# Side-chain swaps in a minibinder against a pentatricopeptide repeat protein

A tyrosine stands out on one helix of the target, offering a ring to pack against and a hydroxyl for hydrogen bonding. Beside it runs a strip of leucine and methionine, edged by charged residues. The target is a pentatricopeptide repeat-containing protein from rosids, possibly a single domain of it, and the binder is a helical miniprotein of 81 residues.

Target sequence: MWYRPNVGVYIKLIVMLGKCKQPEKAHELFQAMIDEGCEVNHQAYTALVSAYGRSGLFGKAFSLLEEMKNTPNCHPDVNTYSILIKSCLQVAEMESTLVKMLGEDCEPDVWTMNSTIRAFGNSGQIETMEKCYEKFQRAGIEPSISTFTFSLIVMEKPGTMRK

Starting binder: GMSAFEREILRRRLRKRLFELFAPIADLLEAISRGSPGERARLERRVERLLRAAERVVERSGSPRFARHVEILRSILPPLQ

Structure prediction before any mutation:
Amino acid sequence: MWYRPNVGVYIKLIVMLGKCKQPEKAHELFQAMIDEGCEVNHQAYTALVSAYGRSGLFGKAFSLLEEMKNTPNCHPDVNTYSILIKSCLQVAEMESTLVKMLGEDCEPDVWTMNSTIRAFGNSGQIETMEKCYEKFQRAGIEPSISTFTFSLIVMEKPGTMRK
Amino acid sequence: GMSAFEREILRRRLRKRLFELFAPIADLLEAISRGSPGERARLERRVERLLRAAERVVERSGSPRFARHVEILRSILPPLQ
């Protein structure tokens, strides 16, 4: 009578630990899945990547992305990159993630675009916002009406450079 | 003493019991994280009861690995408050 824990329970806990800014404990639980004989899947990797991203530990998040590329059936996809992008607190990490995403032929979705545009606009990085806008448009992605309106408003603020 | 066979059966039963406790603990922690203030104290008491049950299983098992599992679960609760 061999019993294995539900992988979904572990993934839920890893996600919660990431939200609590405890990525090291999330990683311990990820390792515990392996030690208990659970099959580690794409969703578990993505939860751990997000946990590191939420704490600003992008070096470790990118190291895990490389591990995923070398693990059968666990290659990073649009969901992996989009979740990490939503966790970004700094422009440099977001740009690096977008470059990796596009380099893997993973297309950002409308939600990724809206989140990116709003993050850079709210931080006053209007030139970077416009560059990302152009990159998304070249990829055939259109922002929501509310995000388009937001981008126009922030470009018109005094002291900002258009373009 | 217990035979090696009997020790393995006991270990498997304790392990099964422990992981059966993990599912409701995770569900309750998720409910707490969703911010239901009127129910928070009640949900926290239920989580505490289940964590104590898990700690008793860990103590009987003598497994450092299972002890660490429960310690990690317990560390989630305070930040959710």

Every structure and change in binding described here is computed, not measured.

Initially, binder helices 1 and 3 cover the target's Tyr10, Leu13, Met16 and Leu17, with salt bridges to its Lys12, Glu28 and Glu36. Each mutant is compared with the baseline, the best design so far. Residues belong to the binder unless marked as the target's.

## F19I

Phe19, in helix 1, rests against target Tyr10. With isoleucine there, the predicted interaction loses strength against the baseline.

Ile19 turns to target Tyr3 and Pro5, while His69 loses both its packing and its hydrogen bond with target Tyr10. In this setting, the phenyl ring seems to help organize the contacts around the tyrosine.

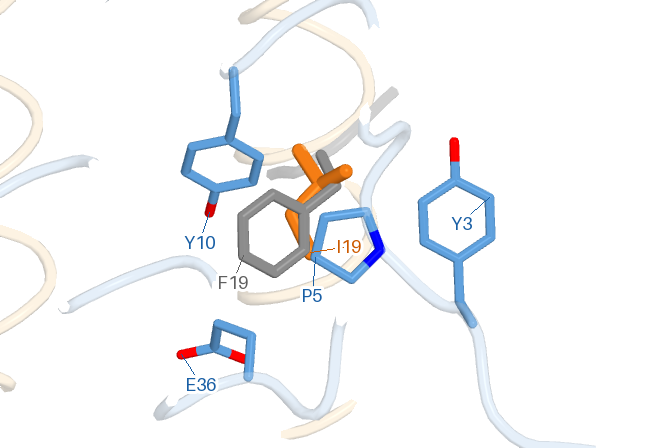
F19I near target Tyr3, Pro5, Tyr10 and Glu36, with the old side chain gray, the new one orange and target residues blue. The close-ups each come from a single predicted structure, whose polar contacts are dashed; the text goes by what most predictions agree on, which may be fewer bonds.

## D27E

Asp27, in helix 1, forms a salt bridge with target Lys12. For binding, the swap is predicted to leave the mutant about on par with the baseline, and Asp27 stays.

The longer glutamate only grazes the lysine, while Arg12 gains contact with target Trp2. These changes may offset each other.

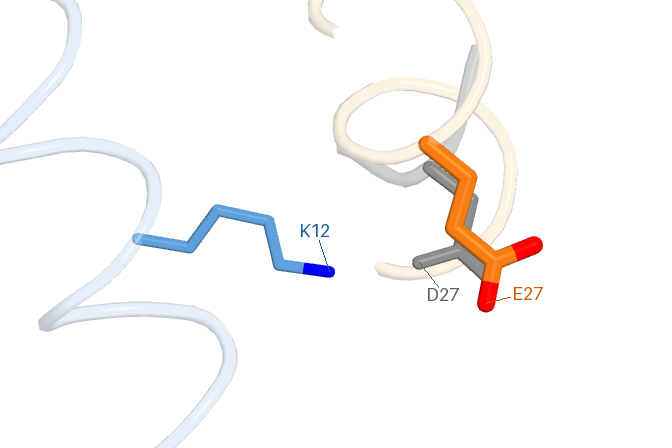
D27E beside target Lys12.

## A23S, E30I, R65K and R68K

In helix 1, Ala23 brushes target Val9 and Glu30 pairs with target Lys12. In helix 3, Arg65 and Arg68 form salt bridges with target Glu36 and Glu28, respectively. Modeling suggests that this mutant loses a great deal of affinity.

No reliable bound structure emerges. Isoleucine removes a charge and the lysines shorten two others' reach, which could disturb the salt bridges, but no single swap can be blamed.

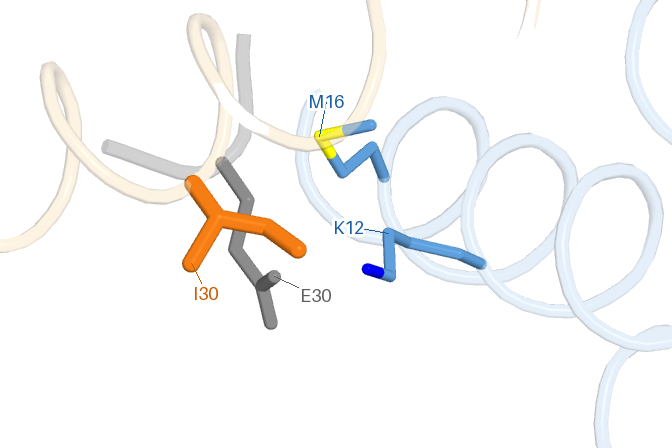
E30I, overlaid on the earlier design's pose, with target Lys12 and Met16.

## K16L

Lys16, in helix 1, has no lasting contact with the target. Leucine renders the modeled binder neither appreciably more nor less sticky, and Lys16 is retained.

Leu16 also finds no partner, although His69 adds packing against target Leu29. A nonpolar side chain presumably offers little unless it meets a surface.

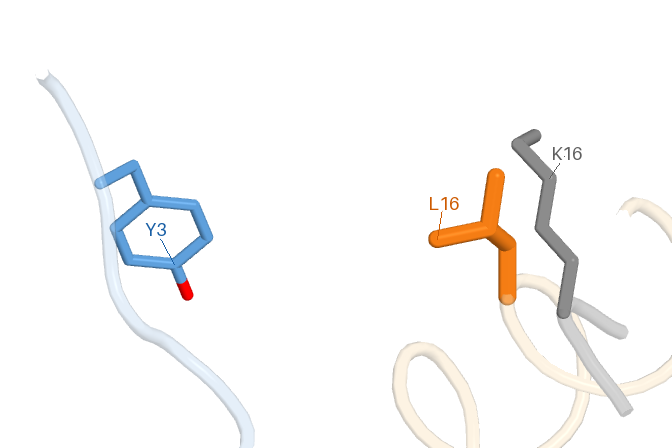
K16L near target Tyr3.

## I76M

Ile76, in helix 3, lies against target Leu17. If the binder takes on methionine, its engagement is expected to be impaired.

Met76 spreads over target Leu13, Met16 and Leu17. However, Leu29 leaves target Met16, and Ser75 loses its backbone hydrogen bond to target Gln22 and its packing against target Lys25. The longer chain apparently gains reach at its neighbors' expense.

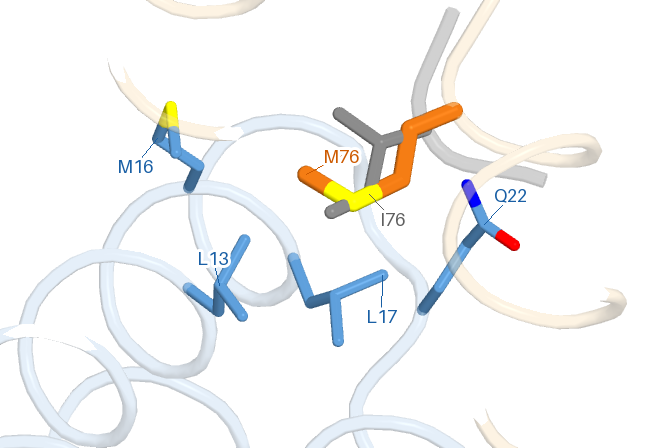
I76M among target Leu13, Met16, Leu17 and Gln22.

## L80N

Leu80, in the loop after helix 3, contacts target Cys20. The mutant's predicted interaction gains strength over the baseline, and L80N is carried forward.

Asn80 itself makes no stable contact, but helix 1 settles differently. Phe19 adds target Val9, Phe22 meets target Leu13, and Ala26 shifts from that leucine to target Lys12, which Glu30 releases. Freeing the tail may allow a better overall fit, though the contacts do not establish this.

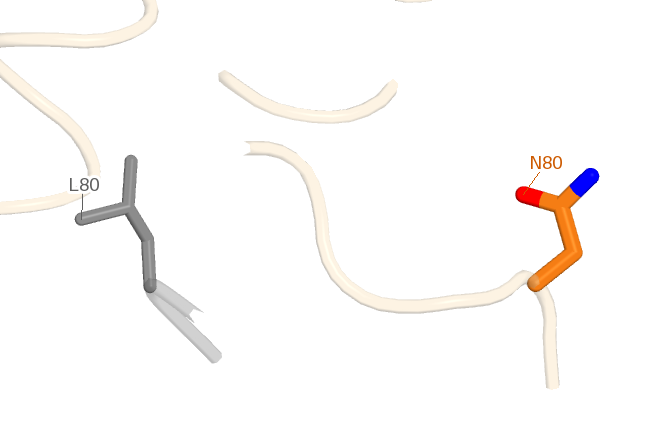
L80N, with the old binder overlaid on the new pose.

## I9V, K16R, A26F and R65L

In helix 1, Ile9 and Lys16 skim target Trp2 and Tyr3, respectively, and Ala26 nestles against target Lys12 and Met16. Arg65 lies along target Asp35 and pairs with target Glu36. These swaps are predicted to make binding far inferior to the baseline's.

The mutant cannot be placed with confidence. Crowding by phenylalanine in an alanine's space and loss of the arginine's charge are both plausible causes.

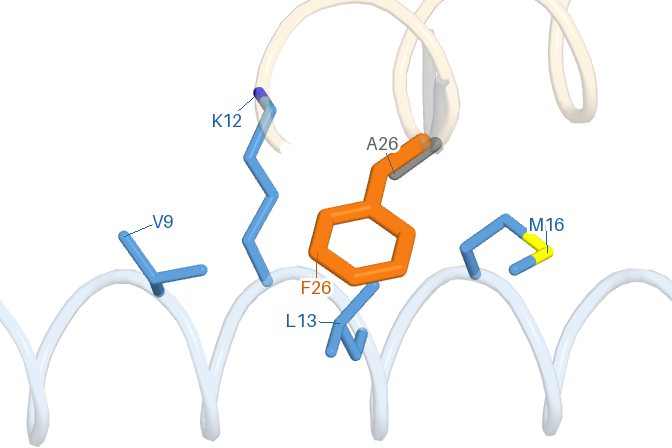
A26F, overlaid on the earlier design's pose, with target Val9, Lys12, Leu13 and Met16.

## R15W, F22L, F66N and H69V

In helix 1, Arg15 pairs with target Glu36, and Phe22 covers target Val9 and Leu13. In helix 3, Phe66 leans on target Glu36, while His69 packs against target Tyr10 and Leu29 and hydrogen-bonds to the tyrosine. Modeling suggests that the mutant loses affinity.

Leu22 keeps both partners, but Trp15 and Asn66 make only glancing contacts, and Val69 retains only target Leu29. The missing salt bridge and hydrogen bond probably contribute, although their effects are not separated.

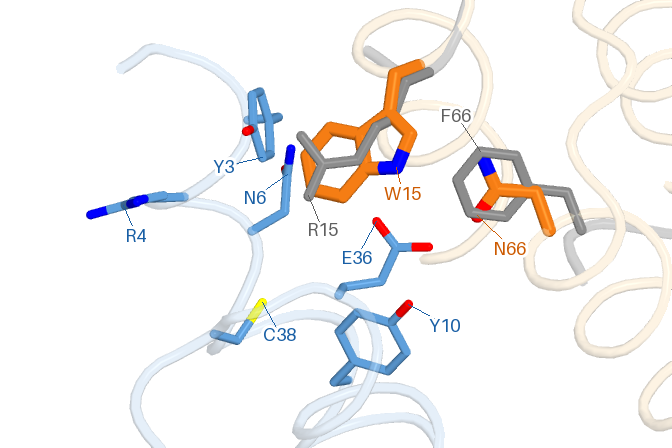
R15W and F66N with target Tyr3, Arg4, Asn6, Tyr10, Glu36 and Cys38.

## K16F, E30K, R68K and S75P

Lys16 grazes target Tyr3, Glu30 now pairs with target Lys19, and Arg68 pairs with target Glu28. Ser75, in helix 3, hydrogen-bonds to target Lys25. Together, the swaps render the modeled binder far less sticky.

Phe16 packs against target Tyr3, Lys68 keeps the salt bridge, and Pro75 contacts target Gln22 and Lys25. Lys30 merely brushes target Met16. A positive charge near the target's lysines and a proline within a helix are likely liabilities, but neither is tested alone.

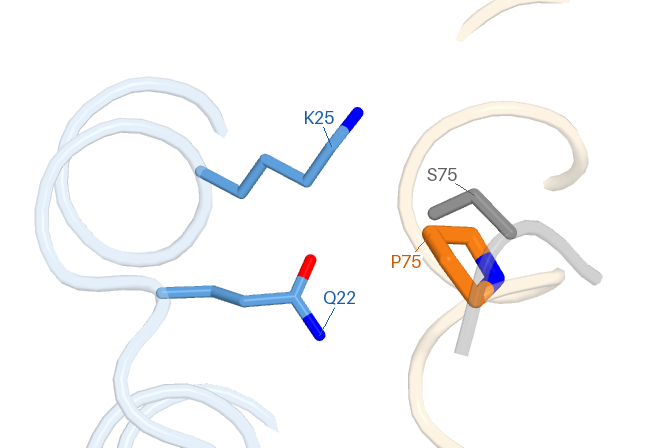
S75P beside target Gln22 and Lys25.

## R15Q, E20Y, A26Q and I76V

Arg15 bridges to target Glu36, Glu20 in helix 1 has no regular partner, and Ala26 meets target Lys12 and Met16. Ile76 touches target Leu17, Cys20 and Gln22. With these swaps, engagement is expected to be severely impaired.

There is no dependable structure to interpret. The mutant again removes an arginine from target Glu36 and enlarges position 26, and either could matter.

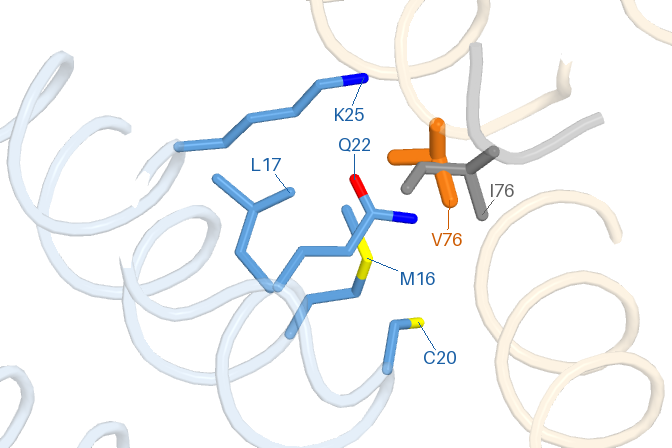
I76V with target Met16, Leu17, Cys20, Gln22 and Lys25.

## F19I in the L80N background

Phe19 now contacts target Asn6, Val9 and Tyr10. With isoleucine, the predicted interaction loses much of its strength against the baseline.

The binder's placement becomes uncertain, so no new contacts can be assigned. This background seems to depend heavily on the ring's broad surface.

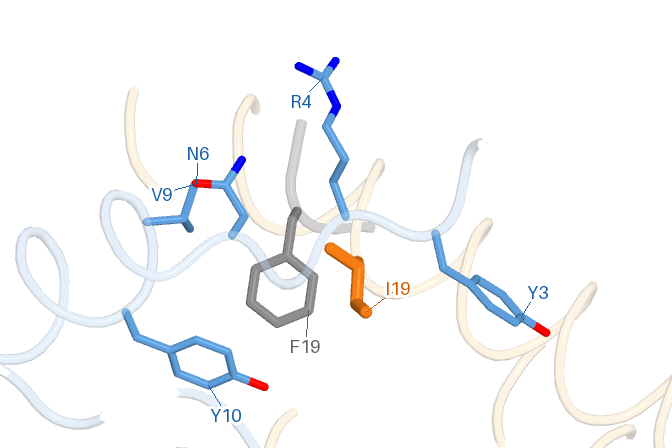
F19I with target Tyr3, Arg4, Asn6, Val9 and Tyr10.

## D27N

Asp27 still pairs with target Lys12, and asparagine offers a similar shape without the charge. The swap is predicted to make the binder inferior to the baseline.

A hydrogen bond replaces the salt bridge. Elsewhere, Arg15 and Phe19 gain contacts on the target's N-terminal loop, while Phe19 loses target Asn6 and Val9 and Phe22 loses target Leu13. Since glutamate is tolerated in the earlier background, negative charge appears useful here.

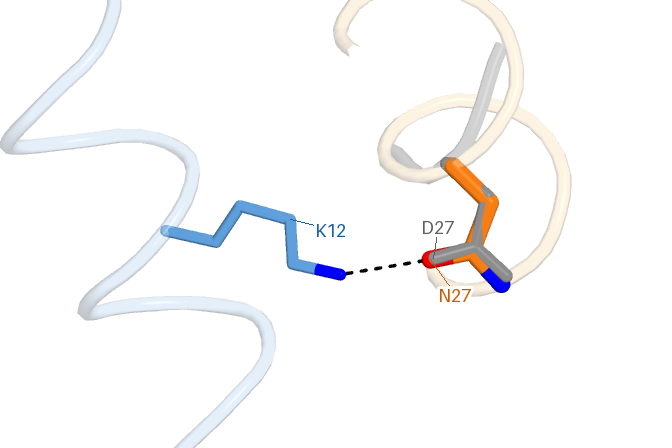
D27N beside target Lys12, with the old binder overlaid on the new pose.

## R12M, F19I, S63N and L73M

Arg12, in helix 1, rests on target Trp2, and Phe19 on target Asn6, Val9 and Tyr10. Ser63 occupies a loop without a steady partner, and Leu73, in helix 3, touches target Leu13. Modeling suggests that the mutant gains affinity, and all four swaps join L80N in the baseline.

Both methionines keep their predecessors' partners, and Asn63 remains free. Ile19 lies along target Tyr3, Arg4 and Pro5, Phe22 moves from target Leu13 to that proline, and Arg15 hydrogen-bonds to the backbone of target Tyr3. A closer hold on this loop may explain the gain. F19I is unfavorable alone, so its companions seem to accommodate or outweigh it, but none can be credited individually.

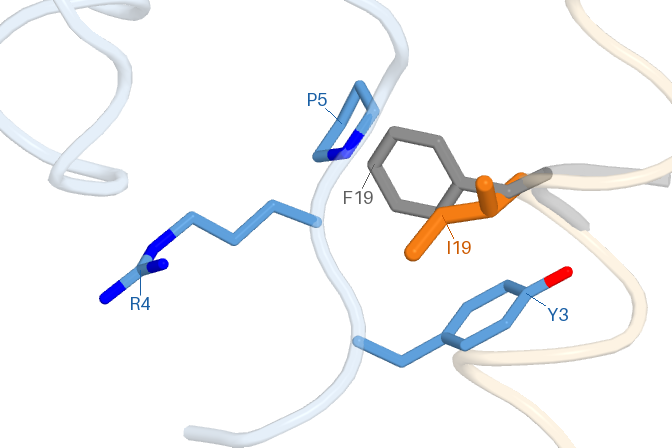
F19I against target Tyr3, Arg4 and Pro5, with the old binder overlaid on the new pose.

## F66E

Phe66 now packs against target Pro5 and Glu36. If the binder takes on glutamate, its engagement is expected to weaken.

Glu66 finds no stable contact. Despite some new packing by Arg15 and His69, Arg65 loses its salt bridge to target Glu36, and His69 its hydrogen bond to target Tyr10. The likely cost is twofold: a ring is removed, and an acid is placed near another acid.

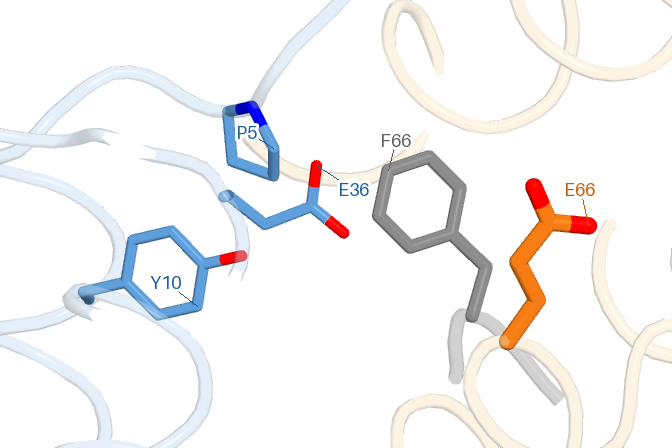
F66E with target Pro5, Tyr10 and Glu36.

## E55D

Glu55, in helix 2, makes no persistent contact with the target. Shortening it to aspartate renders the modeled binder far less sticky.

Asp55 is likewise unengaged. Arg65 loses packing against target Asp35 and Glu36, and His69 gains target Ala32, but these shifts hardly explain so large an effect. Aspartate's lower helix propensity might unsettle the fold.

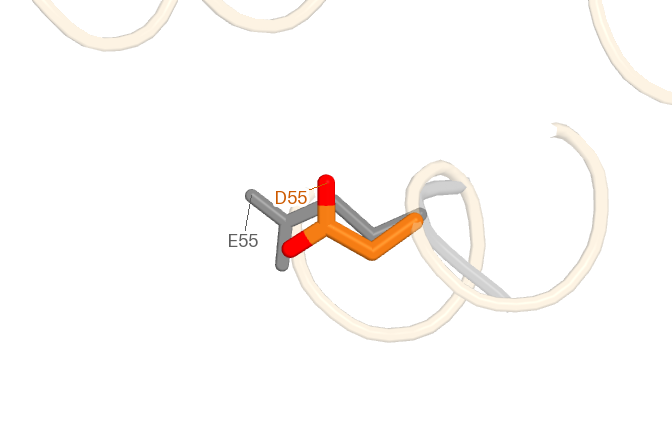
E55D, with no target residue near enough to draw.

## What the target wants from a binder

The best design carries R12M, F19I, S63N, L73M and L80N. It is predicted to bind far better than the starting binder, and its interface is modeled with confidence.

Final binder: GMSAFEREILRMRLRKRLIELFAPIADLLEAISRGSPGERARLERRVERLLRAAERVVERSGNPRFARHVEIMRSILPPNQ

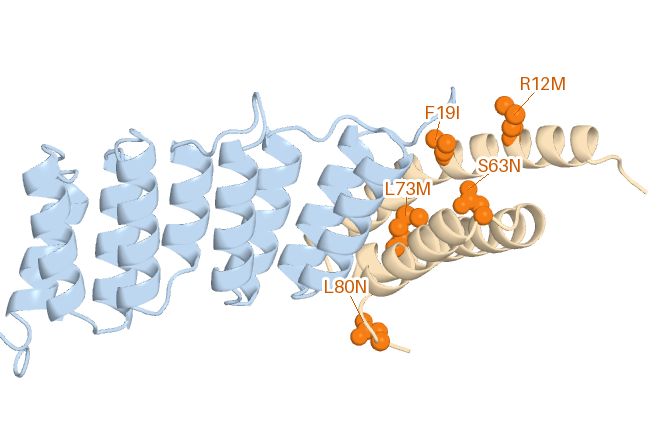
The final complex, with the target pale blue, the binder pale orange and side chains that differ from the start as orange spheres.

The predictions favor a closely fitted nonpolar center. Ala26, Leu29, Ile72, Met73 and Ile76 cover the target's Leu13, Met16, Leu17 and Leu29, while His69 supplies a ring and a hydrogen bond to target Tyr10. Met12, Ile19, Phe22 and Phe66 give the target's N-terminal loop a hydrophobic surface. Position 19 depends on context: isoleucine is favored only with its accompanying swaps, and phenylalanine otherwise.

At the rim, the predictions favor complementary charges: Arg15 and Arg65 for target Glu36, Arg68 for target Glu28, and acids at 27 and 30 for target Lys12. Ser75 adds hydrogen bonding to target Gln22, and polar asparagine is preferred to leucine at 80.

They argue against an acid at 66, a neutral amide at 27, methionine at 76 and aspartate at 55. Bulk at 26, a positive charge at 30, proline at 75 and loss of the rim arginines also look best avoided, although that evidence comes only from combined swaps.